The target is the large ribosomal subunit protein uL22 from Mycoplasmataceae: MEAKALAKNIRISSQKANLVCELIRYKTVDQAFSILDTSNKKAASLLKKVLNAAVANATENHGMLNEDLVIIKAVANEGPTIKRYRPRAKGRVDQKLKRTSHLEIVLSDDFNKKEKKITKKSKEITNGTKS

The starting design is a 94-residue minibinder: SQPPYYTREEFISRMRDLRRLAKRELRRSGNDDEELRRFIRFITRVLYIFENGDDDDDDDDDDDDEDLLQIFLHALRPNIKEYLKKKKKKKKHQ

The site centers on a helical face of the target, where Leu19, Val20, Leu23, Ile35 and Leu36 form a hydrophobic patch. Around it lie the stretch from Thr38 to Ala44 and charged residues including Arg11, Lys16, Glu22 and Lys98. The binder meets this surface mainly with its second and third helices.

All structures and binding effects described here are computed, and none has been measured. Every swap is made in the binder, and each variant is compared with the template, the best design up to that point.

What happens when Ile49, in the second helix, is changed to Trp? Predicted binding is weaker, so the starting design remains the template. Ile49 rests against target Gln15, Lys16 and Leu19, whereas the Trp variant cannot be placed reliably on the target. The indole may be too bulky for this spot.

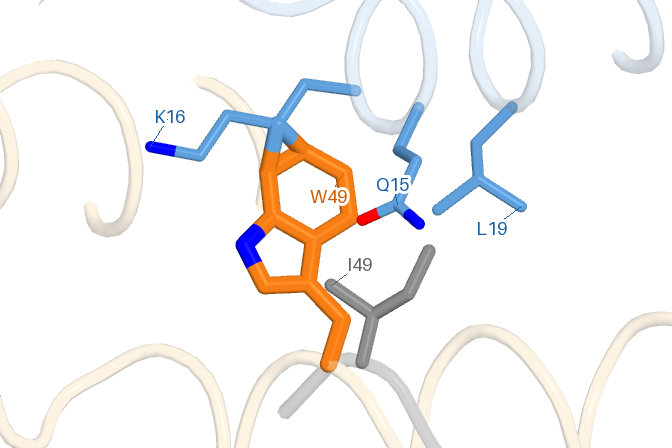
Ile49 to Trp beside target Gln15, Lys16 and Leu19, with the old side chain gray, the new one orange and target residues blue. Dashes in these pictures mark polar contacts in a single prediction; the text follows the consensus of the predictions, so the two can differ.

How does the binder respond to Asp57 to Arg together with Asp64 to Gln? The pair is predicted to improve binding and becomes the template. In the third helix, Asp64 only grazes the target, while Gln64 hydrogen-bonds to the backbone of target Arg11 and lies against Ile12. Loop residue 57, previously without a steady partner, now puts a positive charge near target Lys16. Gln64 looks the likelier contributor, since its amide can donate a hydrogen bond, but neither swap is tested alone.

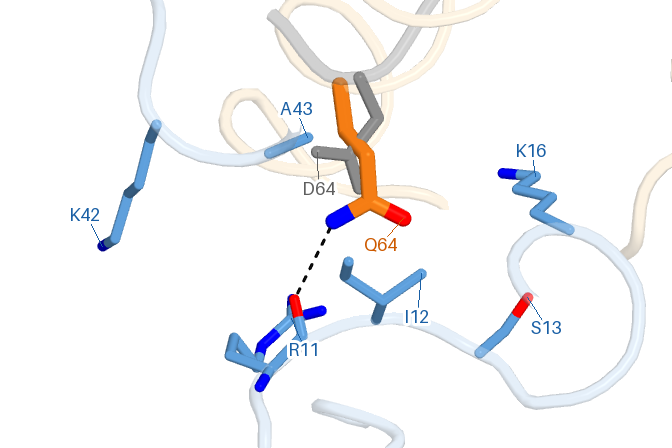
Asp64 to Gln, with target Arg11, Ile12 and their neighbors.

What comes of combining Phe42 to Leu, Val46 to Thr and Phe72 to Leu? Predicted affinity is higher, and all three are carried forward. In the second helix, Leu42 keeps only target Leu23 of its former partners, and Thr46 touches target Leu19 as Val did. In the third, Leu72 covers target Leu19, Val20 and Leu23 just as Phe did. Binder Ile71 also gains target Leu36. Smaller side chains may let the helices settle better, though no single swap can be credited.

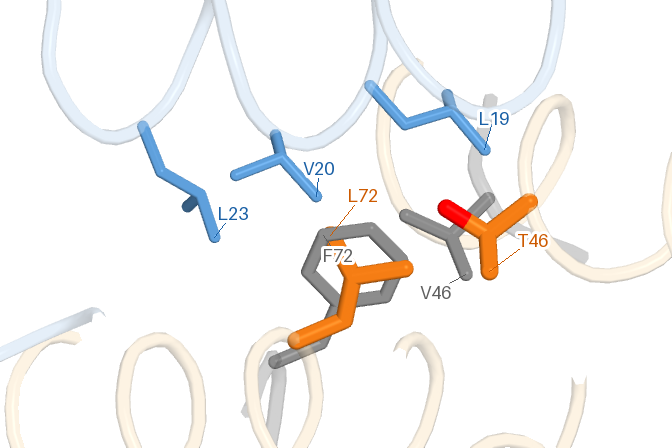
Phe72 to Leu and Val46 to Thr, with target Leu19, Val20 and Leu23.

Does changing Asp61 to Glu matter? Predicted binding is about the same, and the template keeps Asp. This third-helix residue trades a salt bridge with target Lys98 for one with Arg11, plausibly an even exchange.

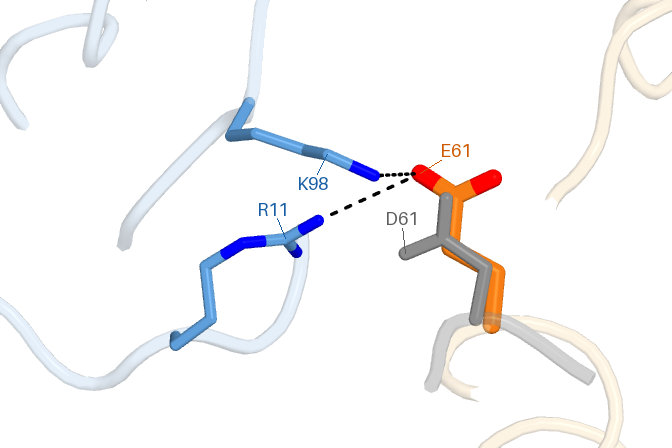
Asp61 to Glu, with target Arg11 and Lys98.

What is the effect of Ala75 to Gly, in the third helix? The swap is predicted to stabilize the complex and joins the template. Ala75 sits against target Leu23 and Ile35, which Gly hardly reaches. Glycine usually costs helix stability, and the contacts do not explain the gain; perhaps even a methyl group crowds this spot.

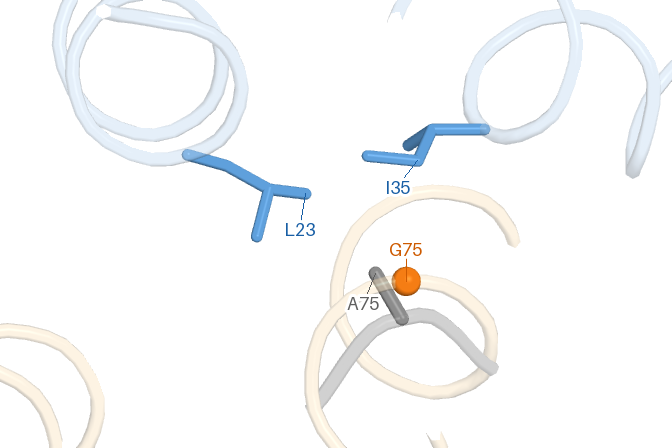
Ala75 to Gly, with target Leu23 and Ile35.

How does Asp67 to Tyr, in the same helix, fare? The modelled interaction gets much weaker, and the swap is dropped. Asp67 hydrogen-bonds to target Ser39 and the backbone of Ala43 and Ala44, near the start of a target helix, where a carboxylate can cap exposed NH groups. Tyr packs in the same area and bonds to the backbone of target Leu36, but that apparently cannot replace the lost network.

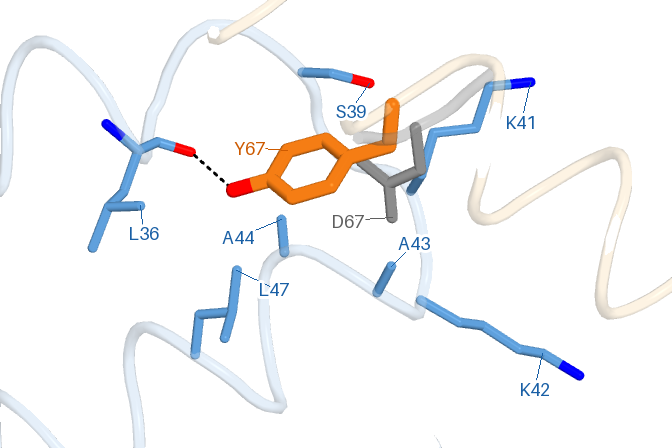
Asp67 to Tyr, with target Leu36, Ser39, Ala43, Ala44 and nearby residues.

What follows from Gly75 to Leu? Predicted affinity is far lower, so Gly stays. Leu makes the contact with target Leu23 and Ile35 that Gly nearly lacks, but binder Leu42 loses target Glu22 and binder Gln70 no longer rests on target Ser39. With Gly ahead of both Ala and Leu, the likely explanation is that bulk here props the helix away.

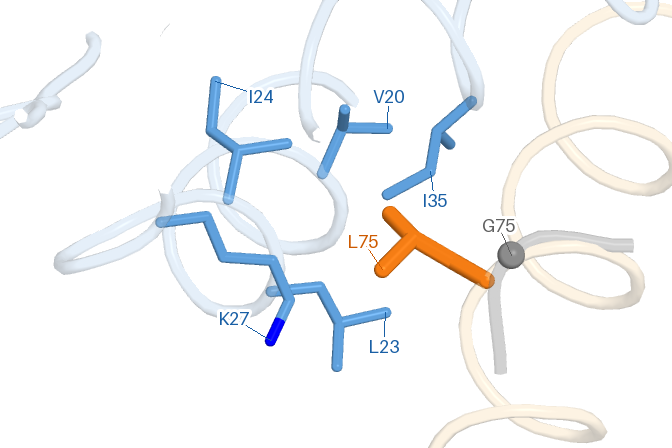
Gly75 to Leu, with target Leu23, Ile35 and their neighbors.

What do Asp67 to Ile, Leu72 to Tyr and Asn79 to Leu do together? They are predicted to impair binding severely, and none is kept. In the template, Asp67 supplies its hydrogen bonds, Leu72 lies on target Leu19 and Val20, and Asn79 skims target Leu23, Lys27 and Ile35. The variant has no dependable bound arrangement. Losing the carboxylate is a plausible cause, though the other swaps may contribute.

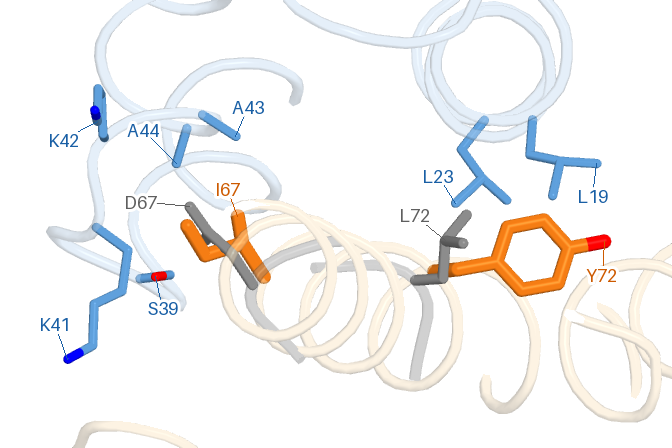
Asp67 to Ile and Leu72 to Tyr, with target residues including Leu19, Leu23, Ser39 and Ala43.

What about Thr46 to Met paired with Asp67 to Tyr? Predicted binding is much weaker, and the template stands. Met46 touches target Leu19 as Thr does, while Tyr67 again gives up the bonds to target Ser39, Ala43 and Ala44. Since Tyr67 alone causes a large drop, this says little about Met46.

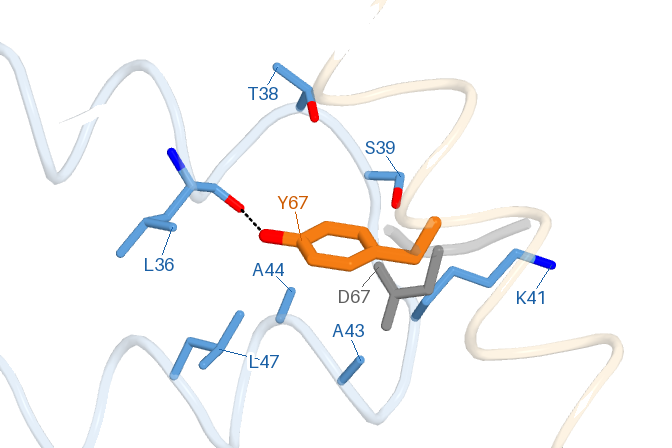
Asp67 to Tyr in the variant with Met46, near target Leu36, Ser39, Ala43 and Ala44.

How does the set Ile49 to Tyr, Asp67 to Tyr and Leu76 to Met behave? It is predicted to destabilize the complex greatly and is discarded. The binder shifts on the target. Tyr49 keeps target Gln15 but loses Lys16 and Leu19, Met76 in the third helix lacks Leu76's contact with target Leu23, and Tyr67 again forfeits the Asp network. The share of each swap is unknown.

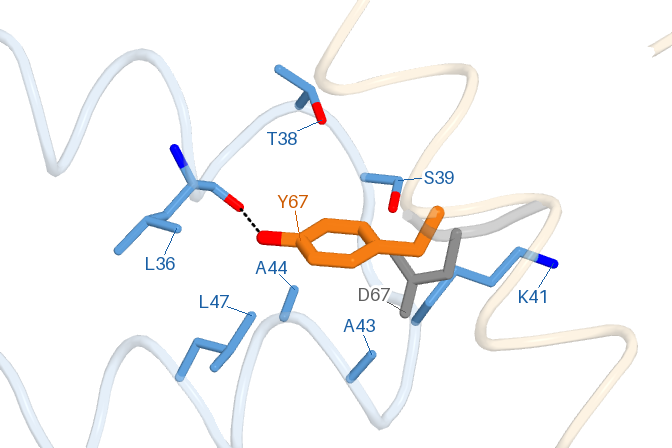
Asp67 to Tyr in the variant with Tyr49 and Met76, near target Leu36, Ser39, Ala43 and Ala44.

What results from Asp67 to Trp? Predicted affinity falls steeply, so Asp remains. Trp spreads across target Ala17, Val20, Lys41, Ala43, Ala44 and Leu47 but makes none of Asp's hydrogen bonds. Broader packing seems a poor substitute for satisfying the target's backbone.

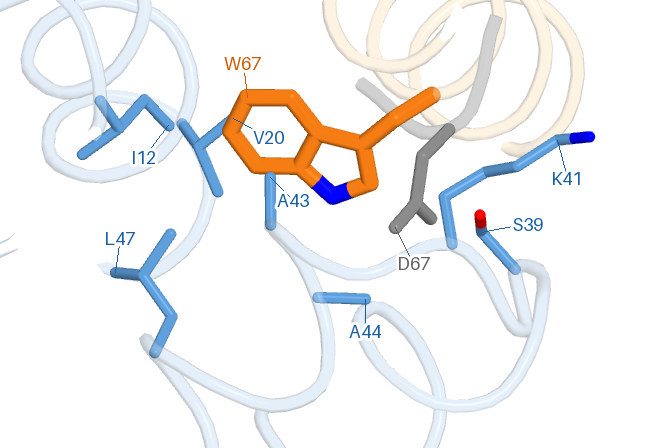
Asp67 to Trp, with target Val20, Ser39, Ala43, Ala44, Leu47 and nearby residues.

And next door, what does Glu66 to Leu do? The modelled interaction gets stronger, making this the new template. Glu66 no longer has its initial salt bridge to target Lys41, and Leu finds no steady partner either, although binder Gln2 gains a hydrogen bond to the backbone of target Ser39. Local contacts offer no explanation. Leu may steady the helix or ease repulsion in this very acidic stretch.

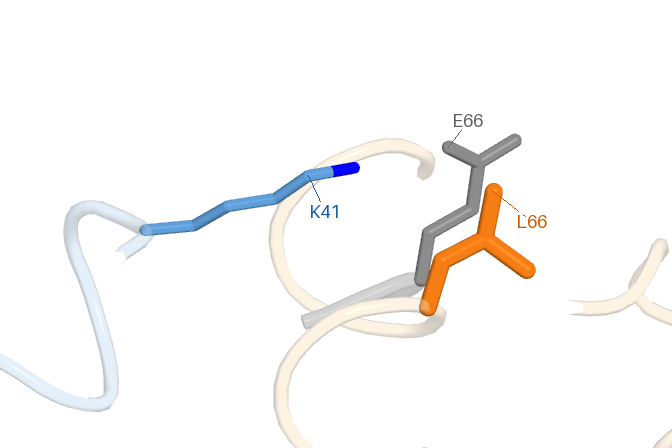
Glu66 to Leu, with target Lys41.

What is the outcome of Arg57 to Gln with Asp65 to Ala? Predicted affinity is essentially unchanged, and the template is retained. Residue 57 goes from brushing target Lys96 to brushing Leu97, and Ala65, in the third helix, gives up Asp's salt bridge to target Lys16. That bridge may be worth little, unless the two swaps offset each other.

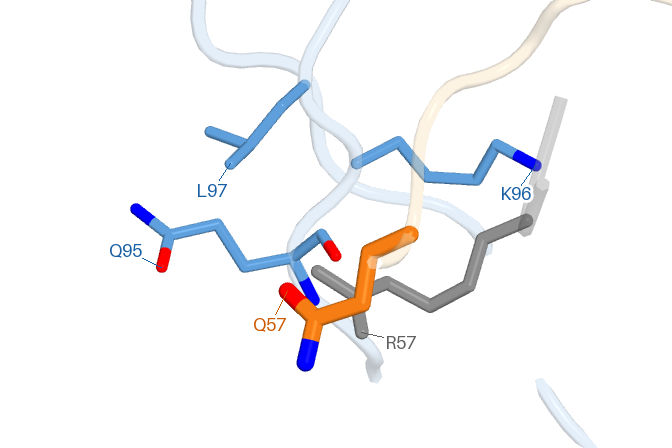
Arg57 to Gln near target Gln95, Lys96 and Leu97, with the old binder laid onto the new pose.

How do Gln2 to Tyr and Leu68 to Val affect the complex? The modelled interaction holds about steady, and neither is adopted. In the N-terminal loop, Tyr2 lies along target Asp37 to Asn40 but lacks Gln's hydrogen bonds to the backbone of Asp37 and Ser39. In the third helix, Leu68 packs against target Lys16 and Ala43, while Val only skims Lys16 and Val20. Added packing may balance these losses.

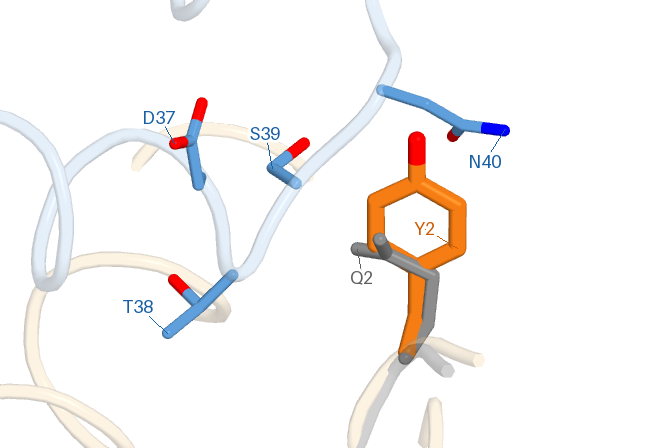
Gln2 to Tyr, with target Asp37, Thr38, Ser39 and Asn40.

What happens with Phe50 to Met, Asp59 to Gly and Ile71 to Val? Predicted binding is far weaker, and all three are left behind. Met50, in the second helix, loses Phe's hold on target Lys16 and Leu19. Val71 keeps target Val20 and Leu36 but trades Ala44 for Ile35. Position 59 has little contact either way, though Gly could loosen the third helix. Lost hydrophobic packing is a reasonable suspect, but the effects cannot be separated.

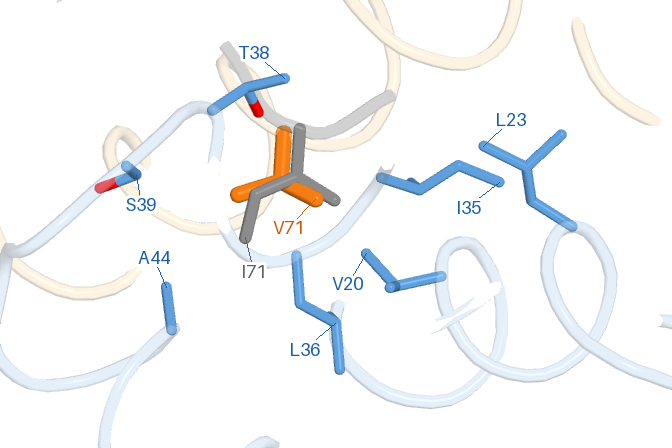
Ile71 to Val, with target Val20, Ile35, Leu36, Ala44 and their neighbors.

What does changing Leu42 back to Phe do? Predicted binding stays much the same, so Leu is kept. In this template Leu42 touches target Leu19, Glu22 and Leu23, and Phe retains Leu19 and Glu22. Either seems acceptable, which suggests that the earlier three-swap gain owes more to positions 46 or 72.

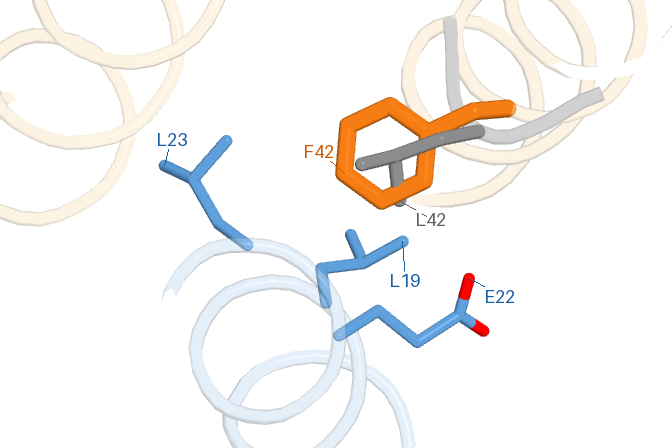
Leu42 to Phe, with target Leu19, Glu22 and Leu23.

The best design carries Leu42, Thr46, Arg57, Gln64, Leu66, Leu72 and Gly75. Its modelled interface is confident, and its predicted binding is far stronger than that of the starting design: SQPPYYTREEFISRMRDLRRLAKRELRRSGNDDEELRRFIRLITRTLYIFENGDDDRDDDDDDQDLDLLQILLHGLRPNIKEYLKKKKKKKKHQ

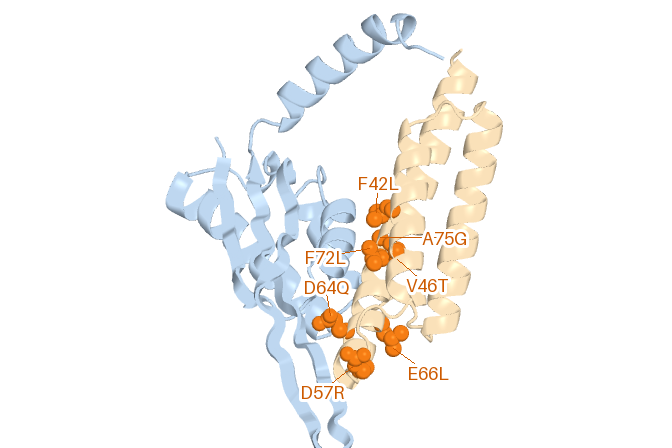
The final complex, with the target pale blue, the binder pale orange and side chains that differ from the start as orange spheres.

Against this target, the predictions most clearly favor Asp at binder position 67, bonded to target Ser39 and the backbone from Lys42 to Ala44, and Gly at position 75, facing target Leu23 and Ile35. They favor covering the patch around target Leu19 with close-fitting, mostly hydrophobic side chains: Ile49, Phe50, Ile71, Leu72 and Leu76, along with Thr46 and either Leu or Phe at 42. Apart from positions 42 and 49, that evidence comes from combined swaps.

At the rim, the favored design has Gln64 reaching the backbone of target Arg11 and Leu rather than Glu at 66, while either acid serves at 61. The predictions argue against Trp at 49, aromatic rings at 67 and bulk at 75, even where a larger side chain adds contact.